# Binder Design Against an Acetyltransferase: A Worked Example

The target is an acetyltransferase from *Methylovulum psychrotolerans*.

Target sequence: MPGVIIDPRAFLARGGDISIGENSVIRAGAMLLPSGGSITIGARTSLNHYIIINGEGNVHIGNDVMIAAFVSIFAANHHFDRIDITMRQQGTGTKGGITVENDVWIGTHAVILDGVTVGKGSVIGAGAVITKNVPPYSIMVGVPGRCIGNRKN

Starting binder, the first parent: SSMEEMMAMAREAHEALMEQLRAMMEAEGMSQADMERIMSLHEKMHSKMMEYRRRYPGPEAEEVFGEIEEEMLAELS

Predicted starting complex, target first:
């Protein structure tokens, strides 16, 4: 894609699909690990230093997204103590991966967990741990993340 | 306190993510030296964030996250 800049010190693993839209930037130390799924990055999106993306459940990051350093986007939930998904079974409750919609800003060291959609135009505060969907134009902070306001568009 | 509860939850989340990151780096065949360096960088960032949360317990912490990022990147360079 035109205008894509990937620092040679970024790590883009094999074992799944990675696509990066035009004019996007991947900084040093970023780790994109599809883990059998897909990682899709839109246009004009910045993935800063030392971010981690686990794409096992598929990760889609839209256009015009700013992701600060050390952000973790983990579309995999099997290392948390989540007993309600006992199996396999049954039969519902599938985690849908992670979607970060257009025009989102994610602050340094924030964590986005499996099953979350971060709605268009939202801001995720530094260090926030986002465990539930974020409505469009929300300002989210804290652990677990909570809405403290809205961006006016 | 709710600050202590938040800090504990943040640490628990961080530890789970680091365990997963180590497993993924091992699966990719990364050298032990590289894995230790990367793990150390993430631990340092987490520790700095916990320090800032103590220093700025209210919503003003979110106002300084650009400064936090710059400070951390400078310390890691």
């Amino acid at each position: 894609m035109p205008g894509v800049i990937i620092d040679p010190r970024a790590f883009l693993a094999r074992g799944g699909d990675i696509s990066i839209g035009e004019n996007s930037v991947i900084r040093a130390g970023a780790m994109l690990l599809p883990s059998g799924g897909s990682i899709t990055i839109g246009a004009r999106t910045s993935l800063n230093h030392y971010i981690i993306i686990n794409g096992e459940g598929n990760v889609h990051i839209g256009n015009d997204v700013m992701i600060a350093a050390f952000v973790s986007i983990f579309a995999a939930n099997h290392h948390f103590d989540r007993i309600d998904i006992t199996m396999r079974q049954q039969g519902t409750g599938t985690k849908g991966g992670i979607t970060v919609e257009n025009d989102v800003w994610i602050g340094t060291h924030a964590v986005i967990l499996d099953g979350v959609t971060v709605g268009k135009g939202s801001v995720i505060g530094a260090g926030a741990v986002i465990t539930k969907n974020v409505p469009p134009y929300s300002i989210m902070v804290g652990v677990p993340g909570r809405c403290i306001g809205n961006r006016k568009n | 306190s709710s600050m202590e509860e938040m800090m504990a939850m943040a640490r628990e989340a961080h530890e789970a993510l680091m365990e997963q990151l180590r497993a993924m780096m091992e699966a990719e065949g990364m050298s032990q030296a590289d894995m230790e360096r990367i793990m150390s960088l993430h631990e340092k960032m987490h520790s700095k964030m916990m320090e800032y949360r103590r220093r700025y317990p209210g919503p003003e912490a979110e106002e300084v996250f650009g400064e936090i990022e710059e400070e951390m990147l400078a310390e890691l360079s």

All structures and binding effects here are computed, by scoring modelled interfaces, and none is measured.

## 1. H42F

Mutant H42F; the target binding is predicted to be strongly diminished, so the parent stays. Binder residue 42 lies on helix 2, where His42 packs against target residues Tyr50, Ile52 and Phe70. Phe42 touches the same three, and binder Arg37 gains a hydrogen bond to Tyr50. The contacts therefore do not explain the size of the loss. One possibility is that this site favors the polarity of histidine over a purely hydrophobic ring.

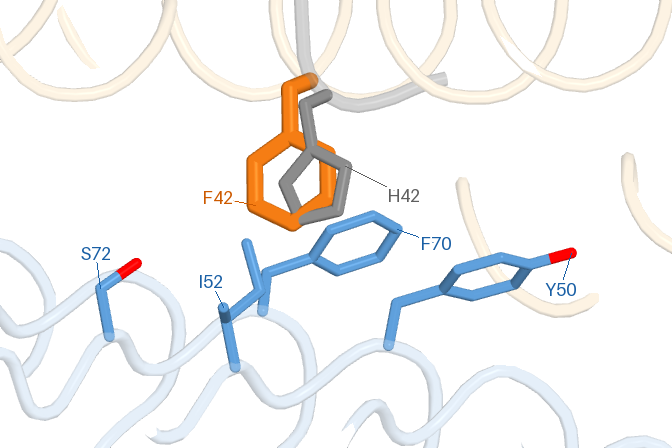
H42F on the binder, with target residues Tyr50, Ile52, Phe70 and Ser72. Only one of the repeated predictions is pictured each time, with dashes for its possible hydrogen bonds; the text follows the consensus of the predictions, so the two can differ.

## 2. L21E

With L21E, the binder is expected to bind less tightly, and the parent is kept. Leu21, on helix 1, packs against Met31 and Ile52 of the target. Glu21 still reaches Ile52, touches Phe74 and gains a hydrogen bond to Ser72, but it loses Met31. The likely reason is that a charged side chain is poorly suited to such hydrophobic surroundings, and one new hydrogen bond does not make up for that.

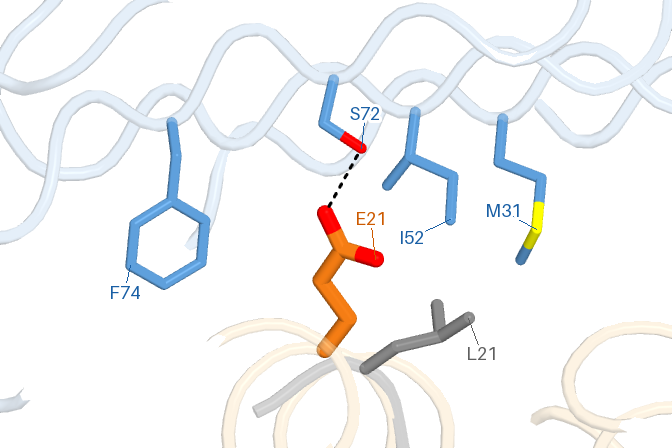
L21E on the binder, with target residues Met31, Ile52, Ser72 and Phe74.

## 3. E69R

E69R was evaluated for its effect on binding to the target, and the predicted call is unfavorable; the parent remains. Glu69, on helix 3, packs against target residues Ala68, Ala69 and Thr108, and its side chain hydrogen-bonds to the backbone of Ala69. Arg69 keeps Ala69 and Thr108 as neighbors but loses the hydrogen bond and Ala68. Losing that bond probably accounts for part of the cost. A new salt bridge elsewhere, from binder Glu19 to target Arg82, does not rescue the design.

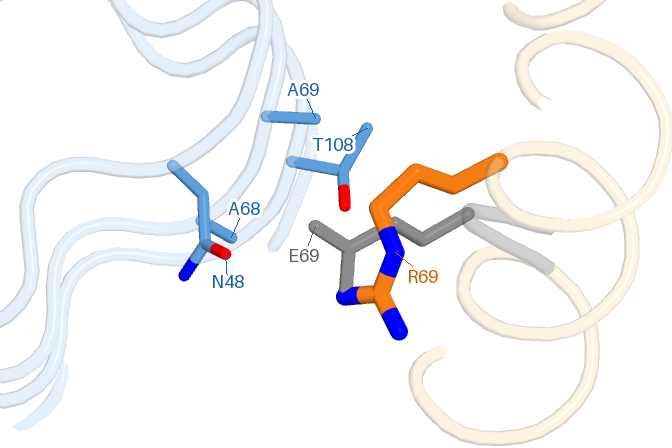
E69R on the binder, with target residues Asn48, Ala68, Ala69 and Thr108.

## 4. E28Y

Mutant E28Y; the target binding is predicted to be preserved, with no gain to carry forward. Glu28, near the end of helix 1, packs against Phe11 and Ala13 of the target. Tyr28 keeps both, adds Leu33, and forms hydrogen bonds to the backbone of Arg14 and Ser35. Tyrosine is both aromatic and polar, which may be why it fits this mixed site. Even so, a longer list of contacts does not bring a better prediction.

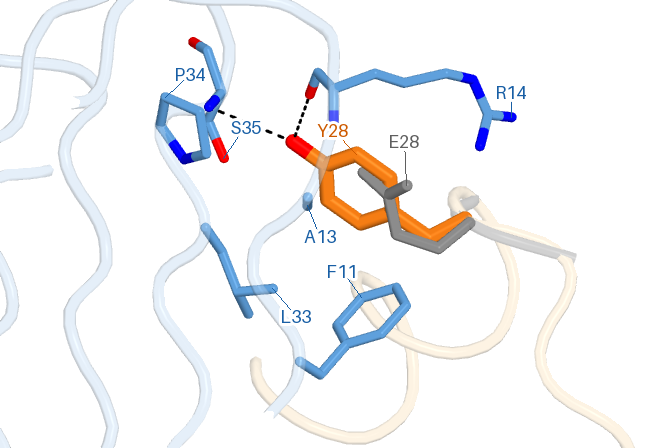
E28Y on the binder, with target residues Phe11, Ala13, Arg14, Leu33, Pro34 and Ser35.

## 5. L17M, Q20I, E69R

With L17M, Q20I and E69R together, the binder is expected to bind far less tightly, and the parent stays. On helix 1, Met17 keeps Phe74 of the target but loses Val111, while Ile20 keeps Phe74 and His79 and adds Phe80. On helix 3, Arg69 again lacks the hydrogen bond to the backbone of Ala69. E69R alone is also predicted to be harmful, though less so. The remaining loss cannot be divided between the two helix 1 mutations.

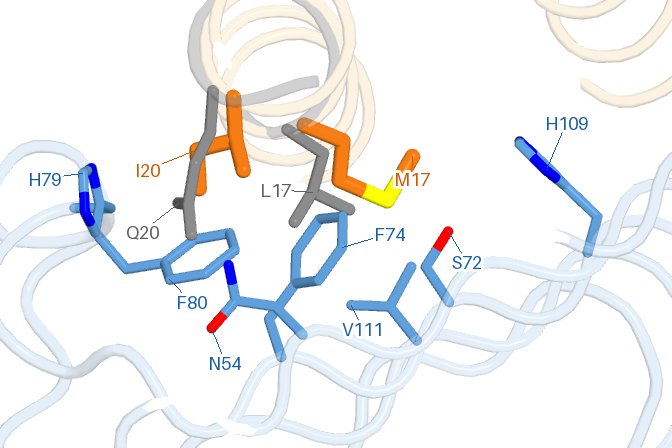
L17M and Q20I on the binder, with target residues Asn54, Ser72, Phe74, His79, Phe80, His109 and Val111.

## 6. L21F, E28K, L73Y

L21F, E28K and L73Y were evaluated together for their effect on binding to the target, and the predicted call is strongly unfavorable; the parent is unchanged. In the parent, Leu21 packs against target Met31 and Ile52, Glu28 against Phe11 and Ala13, and Leu73, on helix 3, against His49 and Ala69. The model does not place the mutant reliably on the target, so there are no new contacts to interpret. Nor can any one mutation be blamed.

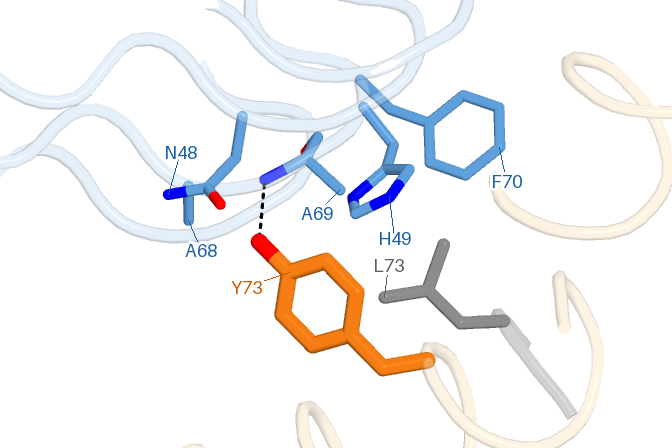
L73Y on the binder, with target residues Asn48, His49, Ala68, Ala69 and Phe70.

## 7. Q20Y, H46D, E69F

Mutant Q20Y, H46D, E69F; the target binding is predicted to be strongly diminished, and the parent is retained. Tyr20 gains hydrogen bonds to target Ser35 and Asn54, but neighboring Met24 loses its packing on Asn54 and Phe74. Asp46, on helix 2, keeps the hydrogen bond to His109 without the packing. Phe69 cannot replace the hydrogen bond that Glu69 makes to the backbone of Ala69, a plausible contributor, although the three effects are not separated.

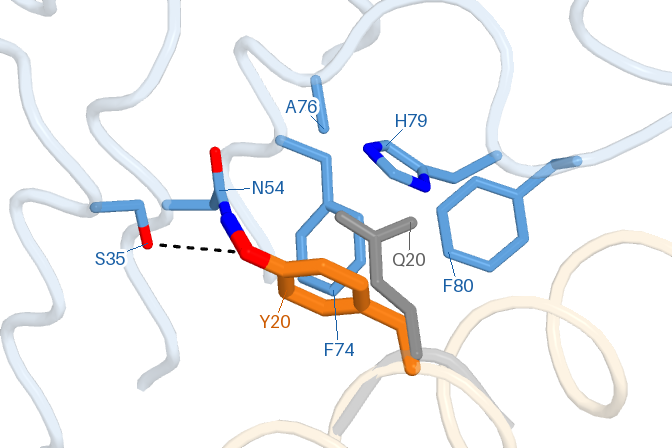
Q20Y on the binder, with target residues Ser35, Asn54, Phe74, Ala76, His79 and Phe80.

## 8. M25F, H46N, E62Q

With M25F, H46N and E62Q, the binder is expected to bind just as tightly, so the parent stays. Phe25, on helix 1, still packs against target Met31. Asn46 keeps the hydrogen bond to His109 but not the packing. On helix 3, Glu62 touches Val141, whereas Gln62 packs against Gly125 and Ala126 and hydrogen-bonds to the backbone of Ala126. An uncharged polar side chain seems at home there, but gains and losses may be offsetting one another across the three sites.

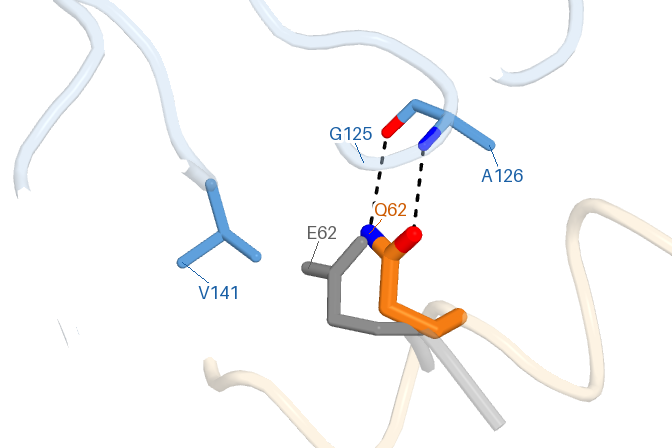
E62Q on the binder, with target residues Gly125, Ala126 and Val141.

## 9. E28Q, E62Q, I68A

E28Q, E62Q and I68A were evaluated together for their effect on binding to the target, and the predicted call is favorable. This triple mutant becomes the new parent. Gln28 keeps target Phe11 and Ala13 and adds a hydrogen bond to the backbone of Arg14. Gln62 packs against Gly125 and Ala126, with a hydrogen bond to the backbone of Ala126. Residue 68, on helix 3, has no steady target contact before or after. The two new hydrogen bonds may help, but the improvement belongs to the set.

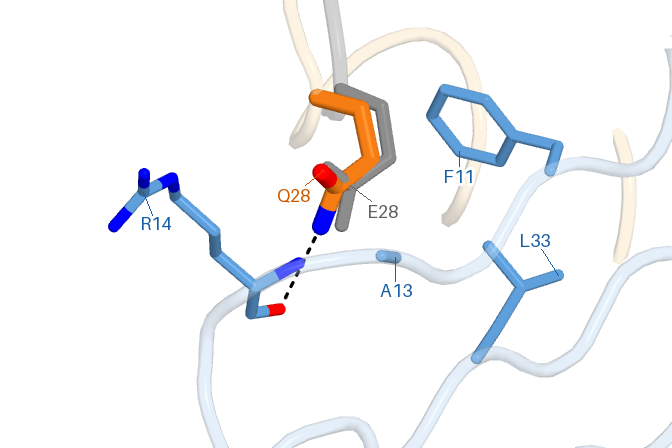
E28Q on the binder, with target residues Phe11, Ala13, Arg14 and Leu33.

## 10. Q28Y

Mutant Q28Y; the target binding is predicted to be preserved, and the parent keeps Gln28. Tyr28 gives up Phe11 of the target but keeps Ala13, gains Leu33, and hydrogen-bonds to the backbone of both Arg14 and Ser35. Both side chains can combine packing with hydrogen bonding, which may explain why they appear interchangeable.

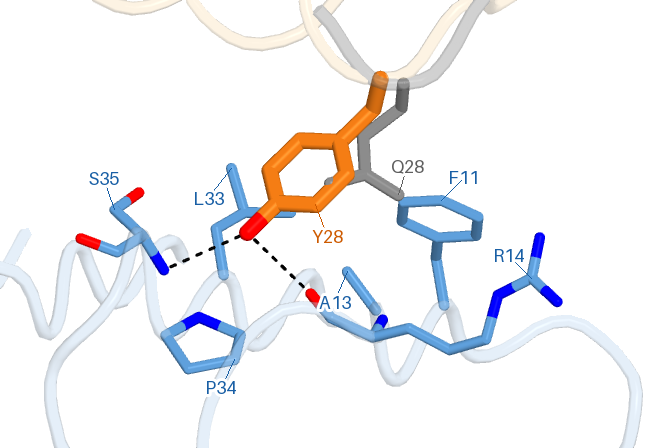
Q28Y on the binder, with target residues Phe11, Ala13, Arg14, Leu33, Pro34 and Ser35.

## 11. E12K

With E12K, the binder is expected to bind just as tightly, and the parent stands. Residue 12, on helix 1, only grazes Arg82 and Ile83 of the target, whether it is glutamate or lysine. Reversing a charge beside an arginine could matter in a close contact; here the contact is probably too slight.

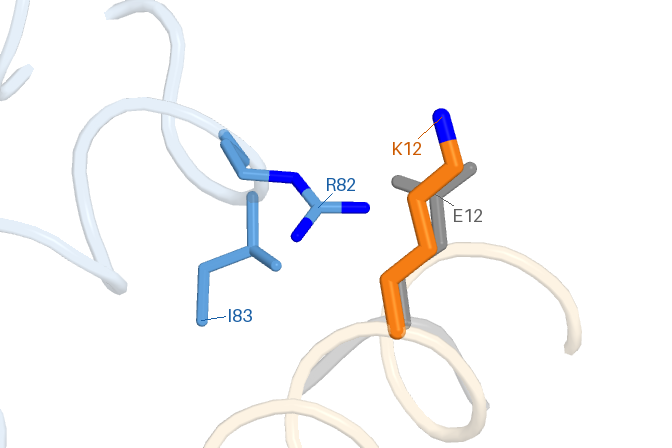
E12K on the binder, with target residues Arg82 and Ile83.

## 12. L17F, Q28W, L41I

L17F, Q28W and L41I were evaluated together for their effect on binding to the target, and the predicted call is unfavorable; the parent stays. Phe17 keeps target Phe74 but exchanges Phe80 and Val111 for Ile52 and Ser72. Trp28 packs against Phe11, Leu12, Ala13 and Met31 but loses the hydrogen bond to the backbone of Arg14. Ile41, on helix 2, keeps Tyr50 and adds Phe70. Nearby, Leu21 and Ile38 both lose Met31, perhaps because the bulkier rings disturb the packing. The blame cannot be assigned to one site.

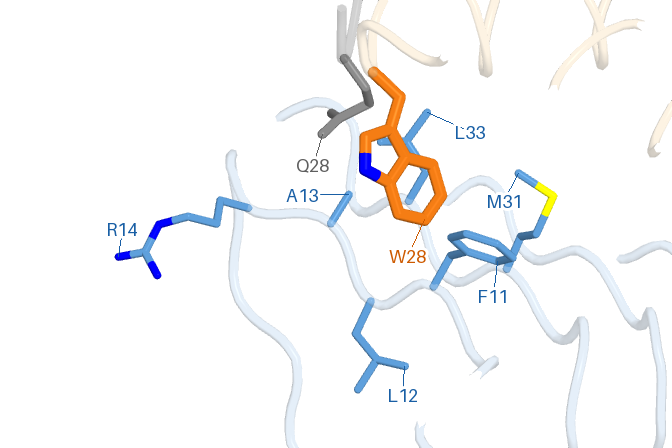
Q28W on the binder, with target residues Phe11, Leu12, Ala13, Arg14, Met31 and Leu33.

## 13. M30L

Mutant M30L; the target binding is predicted to be preserved, so the parent is not replaced. Met30, in the loop after helix 1, makes only slight contact with target Met31, while Leu30 packs against Phe11. One hydrophobic side chain replaces another, which may be why little changes.

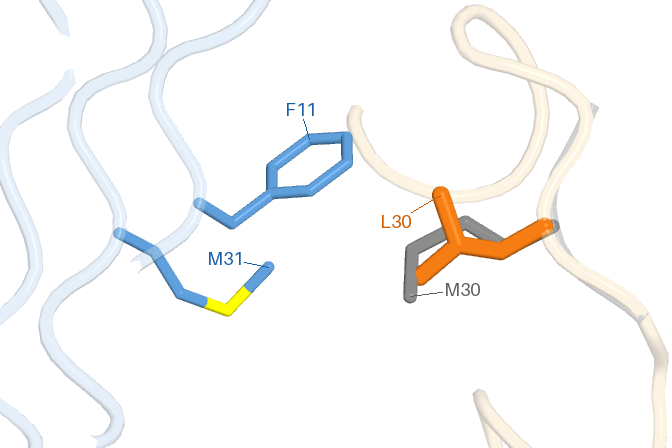
M30L on the binder, with target residues Phe11 and Met31.

## 14. M9E, Q28I, E69Q

With M9E, Q28I and E69Q, the binder is expected to bind far less tightly, and the parent remains. Met9, on helix 1, packs against Val143 and Pro144 of the target; Glu9 merely brushes them. Ile28 keeps Ala13 but loses Phe11 and the hydrogen bond to the backbone of Arg14. Gln69 retains the parent's contacts and adds a hydrogen bond to Thr108. The contact losses thus lie at residues 9 and 28, where a charge and a nonpolar side chain look like poor matches, though neither is tested alone.

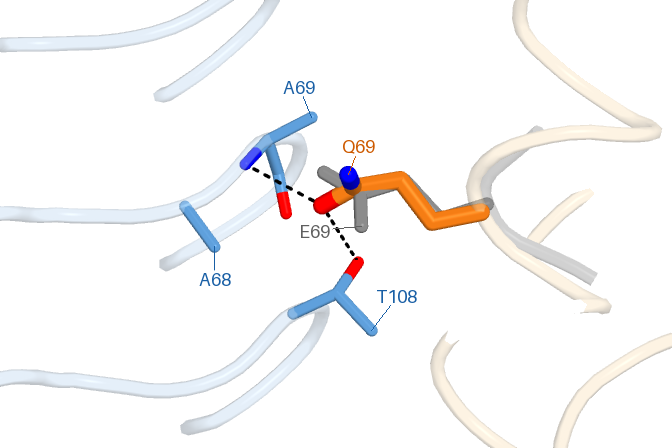
E69Q on the binder, with target residues Ala68, Ala69 and Thr108.

## 15. A10S, E12M, Q62G

A10S, E12M and Q62G were evaluated together for their effect on binding to the target, and the predicted call is unfavorable; the parent is kept. Ser10, on helix 1, loosens the packing of Ala10 on target Val143. Met12 still makes only marginal contact, near Arg82, Ile83 and Asp84. Gly62 has no side chain to replace Gln62's packing and hydrogen bond at Ala126, which may be the larger loss, but the set does not isolate it.

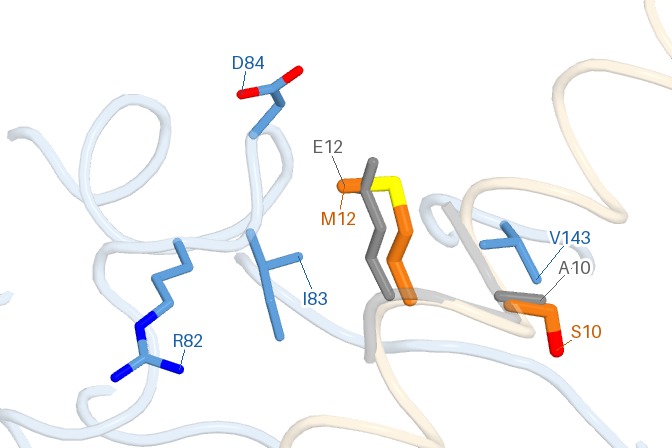
E12M and A10S on the binder, with target residues Arg82, Ile83, Asp84 and Val143.

## 16. L76N

Mutant L76N; the target binding is predicted to be preserved, and the parent continues. Leu76, near the end of helix 3, packs against Tyr50 of the target. Asn76 loses that packing, but its backbone hydrogen-bonds to Tyr50. The exchange may balance out, suggesting that this edge position does not depend on a hydrophobic side chain.

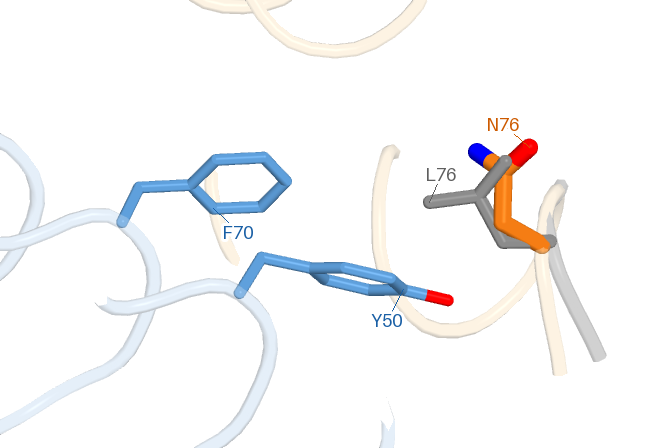
L76N on the binder, with target residues Tyr50 and Phe70.

## 17. E69N

With E69N, the binder is expected to bind less tightly, so the parent keeps Glu69. Asn69 hydrogen-bonds to target Thr108 and packs against it, but loses both the packing on Ala69 and the hydrogen bond to its backbone. Asparagine is polar but shorter than glutamate, which probably explains the lost reach. The bond to Thr108 does not appear to compensate.

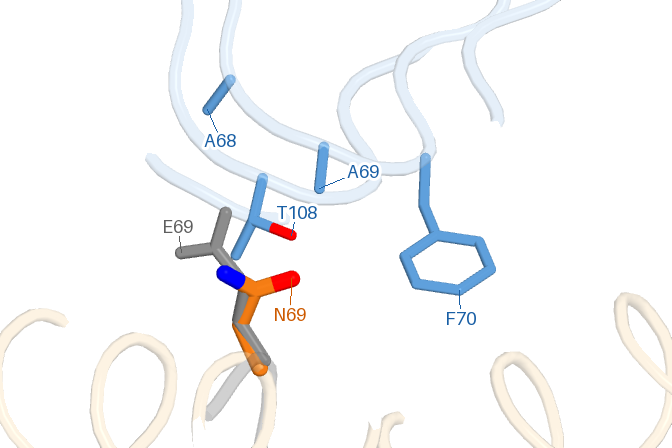
E69N on the binder, with target residues Ala68, Ala69, Phe70 and Thr108.

## 18. M30L, R53H, L73K

M30L, R53H and L73K were evaluated together for their effect on binding to the target, and the predicted call is strongly unfavorable; the parent stays. Arg53, on helix 2, packs against target Gly127 and hydrogen-bonds to its backbone; His53 makes only slight contacts. Leu73 packs against His49, Tyr50 and Ala69, whereas Lys73 has no steady contact. M30L alone is predicted to be neutral, so suspicion falls on the other two, which remain unseparated.

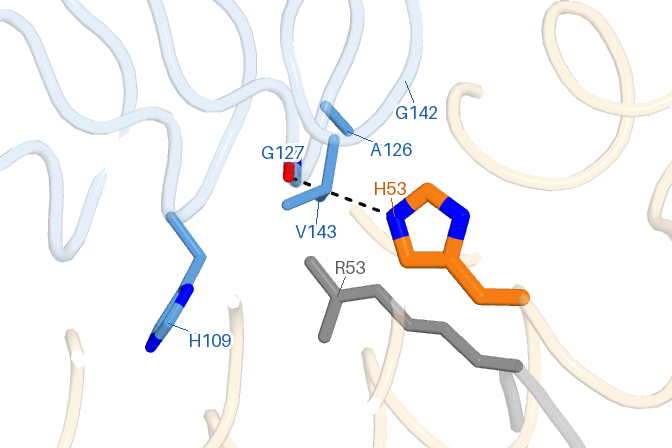
R53H on the binder, with target residues His109, Ala126, Gly127, Gly142 and Val143.

## 19. H46N

Mutant H46N; the target binding is predicted to be enhanced, and this design becomes the parent. His46 only skims His109 of the target, while Asn46 packs against it. Elsewhere, binder Met30 gains Phe11 and Leu73 gains Phe70. A smaller polar side chain may suit this site better, though the same mutation sits in an earlier neutral set, so its benefit may depend on its surroundings.

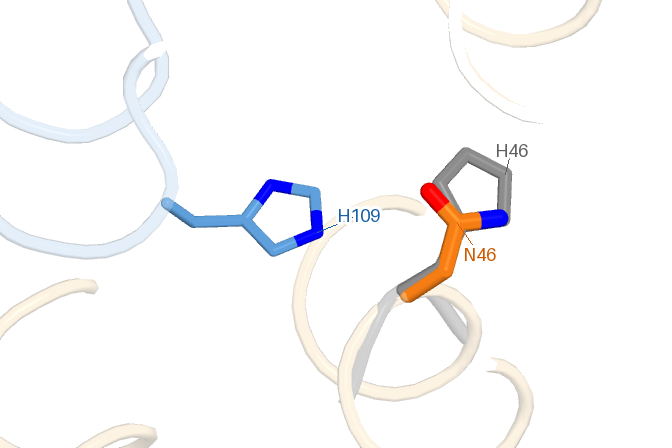
H46N on the binder, with target residue His109.

## The Final Design

The last parent is the best design overall. It carries E28Q, H46N, E62Q and I68A, and is predicted to bind far better than the starting binder.

Final binder sequence: SSMEEMMAMAREAHEALMEQLRAMMEAQGMSQADMERIMSLHEKMNSKMMEYRRRYPGPEAQEVFGEAEEEMLAELS

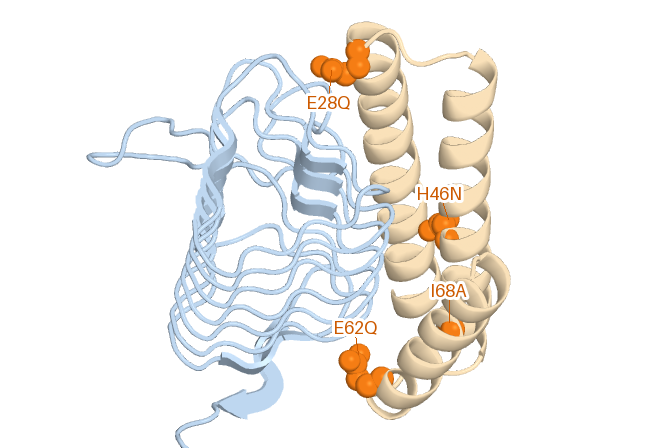
The whole final complex, with the target pale blue, the binder pale orange, and the side chains that differ from the start shown as orange spheres.

## What This Target Wants from a Binder

The predictions favor a hydrophobic core bordered by well-placed polar side chains. On helix 1, Leu17, Leu21, Met24 and Met25 cover target residues that include Met31, Ile52 and Phe74. A charge at residue 21 is predicted to be costly, and changes at residue 17 appear only in losing sets. Met9 and Leu73 also look best left hydrophobic, though their replacements were never tested alone.

At the border, Glu69 is the clearest case: arginine and asparagine each lose the hydrogen bond to the backbone of Ala69, and each is predicted to weaken binding. Residue 28 favors a side chain that can both pack and hydrogen-bond, such as glutamine or tyrosine, although the original glutamate scores about as well as tyrosine. Gln62 and Arg53 reach backbone at Ala126 and Gly127 and seem worth keeping, with the caveat that both were changed only in sets. Asn46 is favored beside His109, and His42 should not become phenylalanine, for reasons the contacts leave open.

Residues 12, 30 and 76 tolerate the single changes tried, so they offer freedom but little predicted gain. The main things to avoid are charges in the hydrophobic core and the loss of hydrogen bonds to the target's backbone. Counting contacts is not enough: several designs gain them without any predicted improvement.